Binder mutations against a YbaB/EbfC family protein from Ammonifex

The target is a YbaB/EbfC family DNA-binding protein from Ammonifex, and the sequence used may be one domain of it. The site is a largely hydrophobic surface of helices and adjoining loops, bordered by charged residues. All structures and binding outcomes described here are computed, not measured.

Target sequence: MWELSGLGDLLNKVGKIAEALKESRVEVQGKWVTLVFNGMQEVLRIRVAPEGCKDIGKLEADLARTFNQGLILSRQAAKKKIEEITGWSIPEIPGLL

Starting binder, a 67-residue minibinder: MRRSELSAEERRELRELLEAAKDELIEEAEALARRGDDDGSDEVKAEIKEPIRMIEFLISFLSGDED

Co-folded model of the target and the binder:
């Protein structure tokens, strides 16, 4: 159990988790796009290969697929980091991503 | 050292604690707004919003198929 001795202690521990998640990086490679997320499910970078600009419809499909993959991987990475910091073991929650 | 999975009761208790912490931060933000002399910088607002956002994010990991 994560020990807390008051509101200030909770905020300090929350701040440590936030810092760790924001520093983490998850890179996801699609066919024509590369996305980088942090552990807070924020996209930090999008790169598009010039070849992807030849067919906008296919590029948009690739981006959507790659973005969804990134959201999943970012959340999984965040879960692991939270478990490392807190000592919790968080069960899988169906449908949450 | 590994720990057992958090029980539904443990997740509920943690959620309630996190919700209470969020409510305290919201109240602090409202108190600052009521003072009327706060030309709140983006840094001050970020210092209040960021913990709130992180708390909400943590709650999302503790929510789910709870009864």
């Amino acid at each position: 159990m994560w020990e807390l001795s008051g509101l200030g202690d909770l905020l300090n521990k929350v701040g440590k988790i936030a810092e760790a998640l924001k520093e983490s990086r998850v890179e996801v490679q699609g066919k024509w796009v590369t996305l980088v997320f942090n552990g807070m499910q924020e996209v930090l970078r999008i790169r598009v290969a010039p070849e992807g600009c030849k067919d906008i419809g296919k590029l948009e499909a690739d981006l959507a697929r790659t973005f969804n993959q990134g959201l999943i991987l970012s959340r999984q990475a965040a879960k692991k980091k939270i478990e490392e910091i807190t000592g919790w073991s968080i069960p899988e929650i169906p449908g949450l991503l | 050292m590994r720990r057992s999975e958090l029980s539904a009761e443990e997740r509920r208790e943690l959620r309630e604690l996190l919700e209470a912490a969020k409510d305290e931060l919201i109240e602090e933000a409202e108190a600052l707004a009521r003072r009327g002399d706060d030309d709140g910088s983006d840094e001050v607002k970020a210092e209040i919003k960021e913990p709130i956002r992180m708390i909400e994010f943590l709650i999302s990991f503790l929510s789910g198929d709870e009864d």

Initially, the binder's first helix lies against target L4, L7, L10, L11 and W88, while its second covers target V14, I17, A18, L21, M40, A78 and I82. All mutations are in the binder.

Design 1 introduces L25S and E50R and is predicted to bind worse than the start. In the first helix, L25 packs against target L11; in the second, E50 forms a salt bridge with target K22. Serine offers less hydrophobic surface and arginine would repel lysine, so either could be responsible. No reliable pose emerges, and the start is retained.

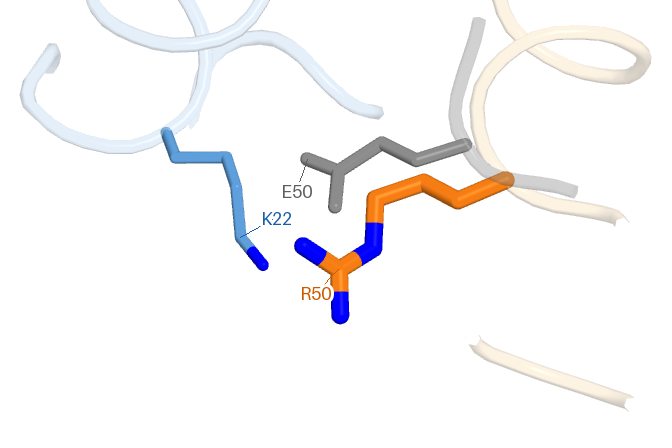
E50R near target K22, with the old side chain gray, the new one orange and target residues blue. Throughout, dashed lines are the polar contacts of just the one model drawn; the text goes by what most predictions agree on, which may be fewer bonds.

For design 2, with S4R and F61W, the predicted binding outlook is negative. Loop residue S4 only grazes target S89, whereas F61, in the second helix, rests against target R75, A78, K79 and I82. Tryptophan may be too bulky there, but the pose is too uncertain to tell. Both mutations are dropped.

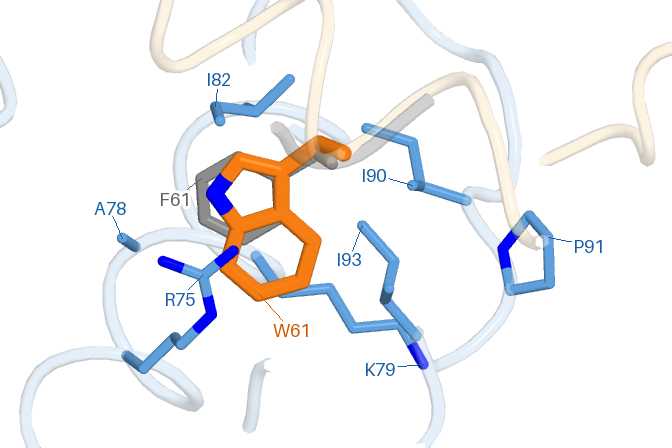
F61W among target R75, A78, K79 and I82.

With R11P and M54V, design 3 is expected to underperform the start. First-helix R11 contacts target P91, and second-helix M54 reaches target V14, I17, A18, L21 and M40. Proline can disrupt a helix and valine has less reach, but without a dependable pose their effects remain unresolved. Neither is kept.

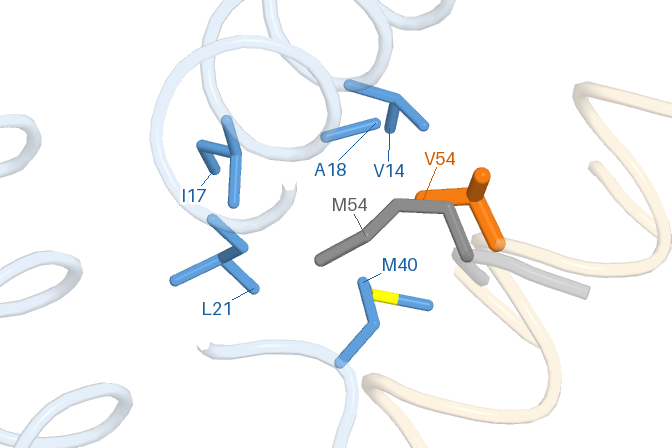
M54V beside target V14, I17, A18, L21 and M40.

Design 4, carrying F61L and S63T, binds far less strongly than the start in the prediction and is discarded. Leucine removes the aromatic ring at 61, plausibly a greater loss than altering loop residue S63, which only brushes target I93 and L96. The new contacts cannot be established.

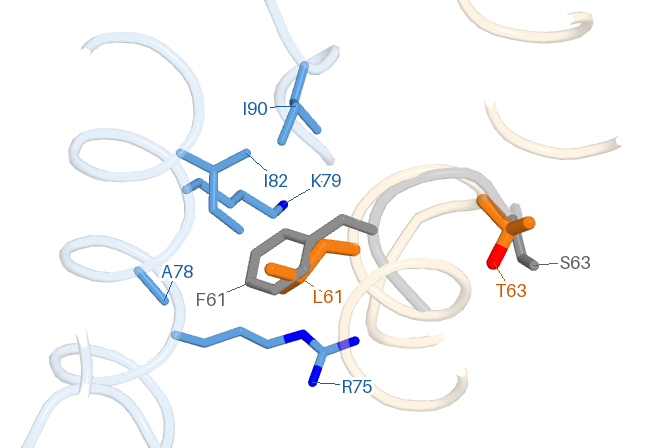
F61L and S63T with target R75, A78, K79, I82 and I90.

Against the start, design 5, with E10Y and L25Y, is computed to bind worse. First-helix E10 has no persistent target contact, while a tyrosine at 25 may fit poorly against target L11. No trustworthy pose is available to check this, and the start stands.

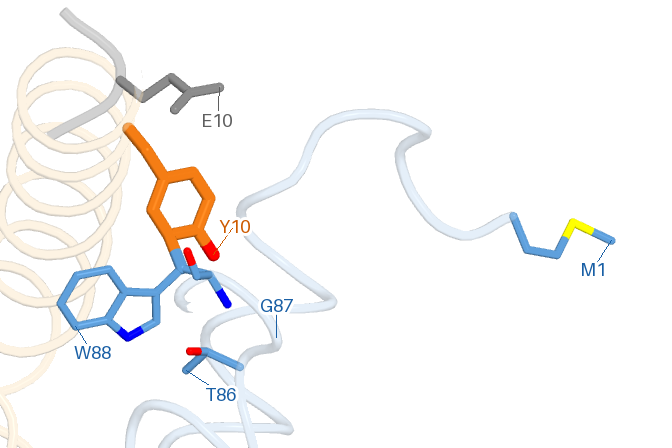
E10Y near target M1, T86, G87 and W88.

Design 6 combines E5R, E10D and E24R, and its predicted outlook is negative. Loop residue E5 touches target P91, and first-helix E24 touches target L7. Both charges are reversed, but the unsettled pose leaves the cause unclear. The mutations are dropped.

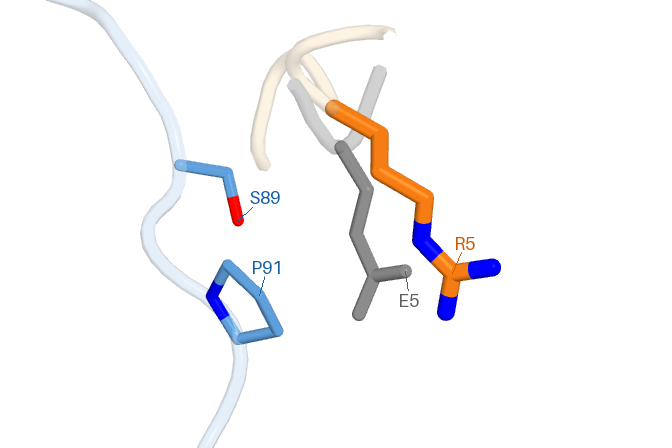
E5R near target S89 and P91.

With P51Q, F61W and E66D, design 7 is expected to fall far below the start. Second-helix P51 grazes target L11 and V14, and loop residue E66 has no stable partner. Suspicion falls on replacing the well-packed F61, although nothing isolates it and no credible pose results. None is retained.

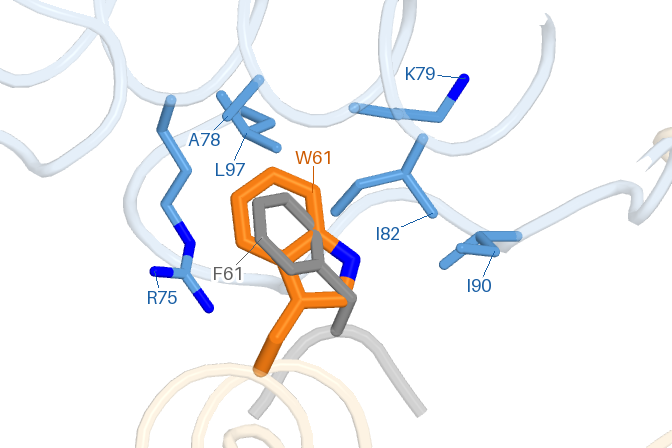
F61W with target R75, A78, K79, I82 and I90.

Design 8, carrying E10M and F57E, has much weaker predicted binding than the start and is discarded. Second-helix F57 lies against target L21, M40 and A78. Burying a carboxylate among these nonpolar residues is probably costlier than changing the unengaged E10, though the variant's placement is uncertain.

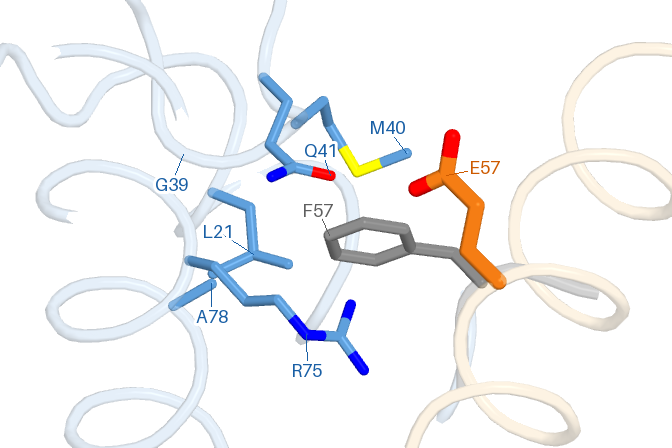
F57E laid onto the earlier design's pose, near target L21, M40 and A78.

Relative to the start, design 9, with R53Y and M54V, is predicted to bind better. Second-helix R53 pairs with target E42 but sits near the like charge of target K22; Y53 instead packs against target M40. V54 keeps target V14, I17 and A18 while giving up L21 and M40. The binder shifts, bringing its K45 into a salt bridge with target E42 and losing contacts with target S89 and P91. Relieved repulsion and aromatic packing may explain the gain. M54V also appears in design 3, so its effect may depend on the accompanying mutation. This becomes the best design so far.

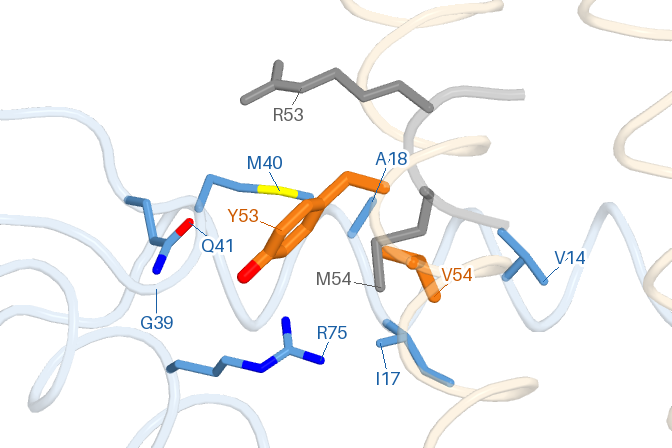
M54V and R53Y with target V14, I17, A18, M40 and Q41.

For design 10, which adds R2V, L17I and E24K, the predicted outlook is negative. First-helix L17 packs against target L7 and L10, whereas I17 only skims target L4. Loop position 2 and position 24 lose faint contacts with target S89 and L7, respectively. The pose moves, restoring some starting contacts but separating binder L18 from target L10 and breaking the K45 salt bridge. Isoleucine's branching may suit this surface less well. Design 9 is retained.

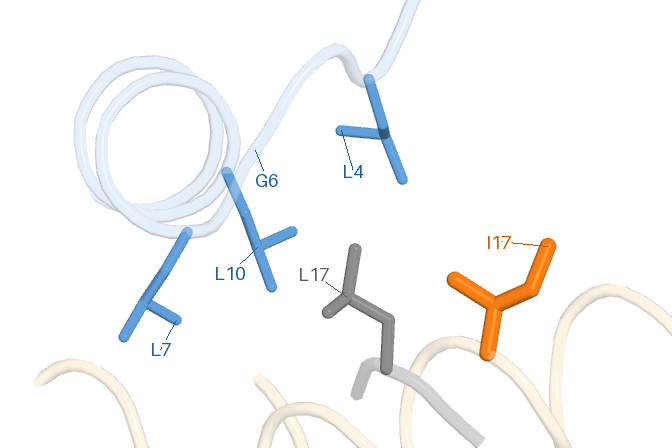
L17I near target L4, L7 and L10.

With E10W and L18D, design 11 is expected to fall far short of the best design so far. E10 has no lasting contact, but first-helix L18 packs against target L10. Aspartate puts charge into that hydrophobic contact and favors helices less, making it the likelier cause. No reliable pose is found, and both are dropped.

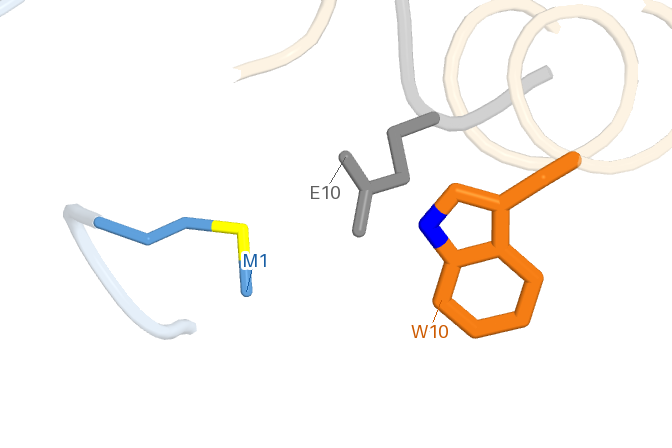
E10W laid onto the earlier design's pose, near target M1.

Design 12, carrying S4R and F57M, binds more strongly than the best design so far in the prediction. Where S4 only brushes the target, R4 forms backbone-to-backbone hydrogen bonds with target G87 and S89. M57 keeps target R75 and A78 but loses K79 and I82, which F57 reaches in the shifted pose. Binder R3 and Y53 gain hydrogen bonds to the target E83 backbone and Q41, respectively. A better-anchored loop may contribute, although S4R also occurs in design 2 and is never tested alone. Both mutations carry forward.

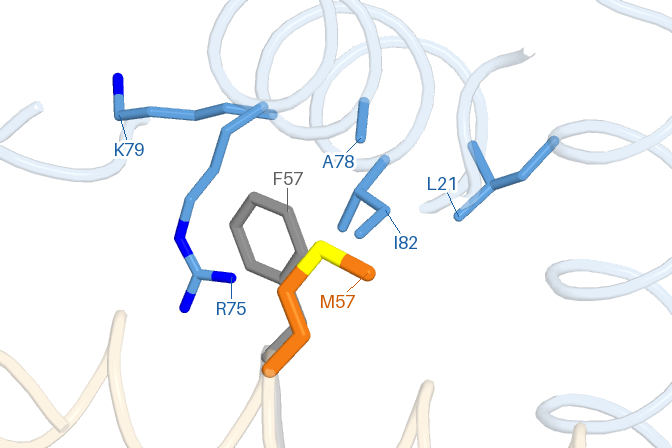
F57M with target L21, R75, A78, K79 and I82.

Compared with the best design so far, design 13, with E5V and D50 from E50D, is computed to bind better. V5 grazes target S89, as E5 does in design 12. D50 preserves the packing against target K22 and M40, the salt bridge to K22 and the proximity to negatively charged E42. These unchanged contacts do not explain the gain. Both mutations are kept.

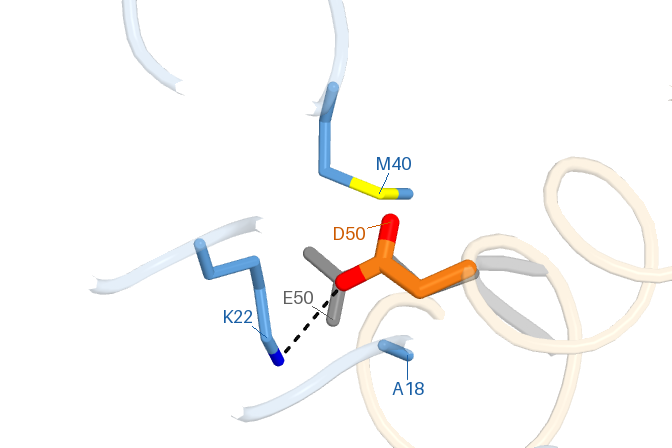
E50D beside target A18, K22 and M40.

Design 14 adds R3G, P51Q and L62Y, and its predicted outlook is positive. In the loop, G3 gives up arginine's packing and its salt bridge with target E83. Q51 packs against target V14, which proline only grazes. Second-helix L62 contacts just target W88, while Y62 also reaches I82, I90 and P91 and hydrogen-bonds to the W88 backbone. Binder M57 and L58 gain target L21 and I17, respectively, though the K45 salt bridge disappears. The broader packing plausibly outweighs the losses, and all three mutations carry forward.

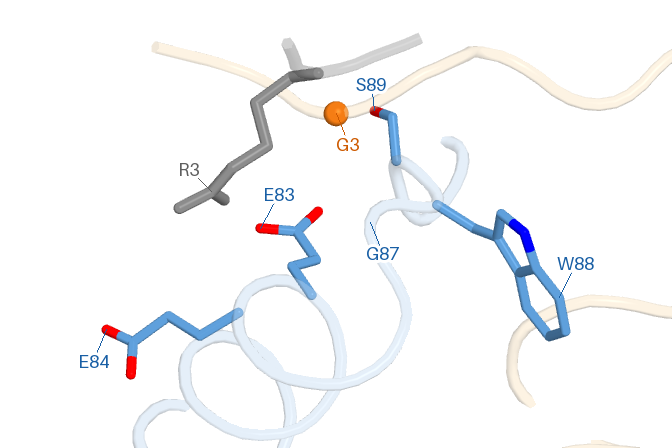
R3G near target E83, E84, G87, W88 and S89.

With F61W and E66D, design 15 is expected to underperform the best design so far. W61 keeps phenylalanine's contacts with target R75, K79, I82 and I90 and adds L96, while position 66 remains unengaged. However, binder M57, L58 and Y62 lose target L21, I17 and I82, respectively. Despite new contacts elsewhere, the larger ring appears to disturb its neighbors' packing. Design 14 is retained.

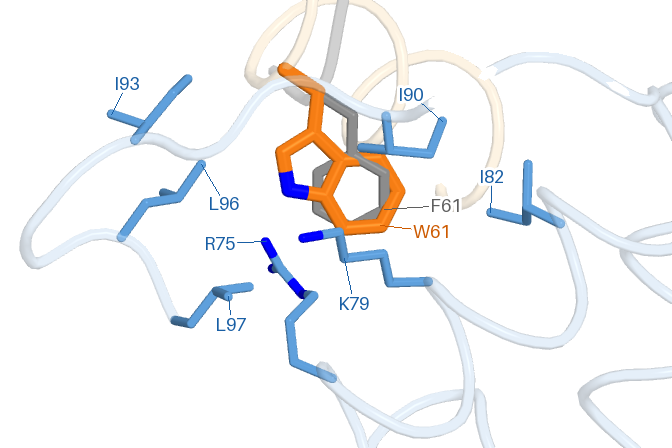
F61W with target R75, K79, I82, I90 and L96.

Design 16, carrying R11S, F61W and G64A, has weaker predicted binding than the best design so far. Position 11 has no consistent contact before or after, and both W61 and loop residue A64 gain target I93. The same three neighboring contacts vanish as in design 15, again implicating tryptophan. The mutations are dropped.

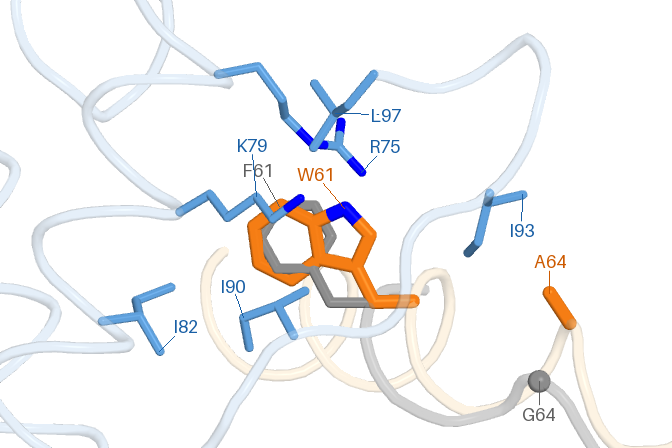
F61W and G64A with target R75, K79, I82, I90 and I93.

Design 14 is the best overall, with a confidently modelled interface and far better predicted binding than the start. It carries R3G, S4R, E5V, E50D, P51Q, R53Y, M54V, F57M and L62Y.

Final sequence: MRGRVLSAEERRELRELLEAAKDELIEEAEALARRGDDDGSDEVKAEIKDQIYVIEMLISFYSGDED

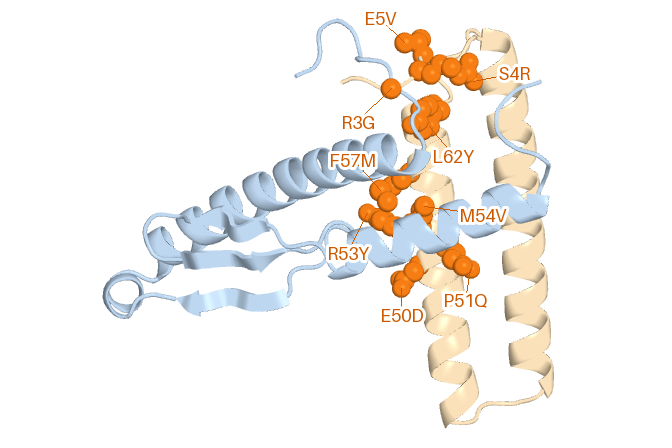
The final complex, with the target pale blue, the binder pale orange and side chains that differ from the start as orange spheres.

The predictions favor a hydrophobic face on both binder helices, although no mutation is tested alone. In the first, L14, L17, L18, A21 and L25 cover target W88, L4, L7, L10 and L11. In the second, V54, I55, M57 and L58 cover target V14, I17, A18, L21, M40 and I82. Aromatic side chains suit binder positions 53, 61 and 62: tyrosine against target M40, phenylalanine against target R75, K79, I82 and I90, and tyrosine against target W88 and P91. At the margins, the modelled interface has an acid at binder 50 facing target K22, binder S60 hydrogen-bonded to target R75, and the backbone of binder 4 paired with target G87 and S89. The predictions disfavor designs with acids at binder 18 or 57, arginine at 50, proline at 11, isoleucine at 17, serine or tyrosine at 25, and leucine or tryptophan at 61.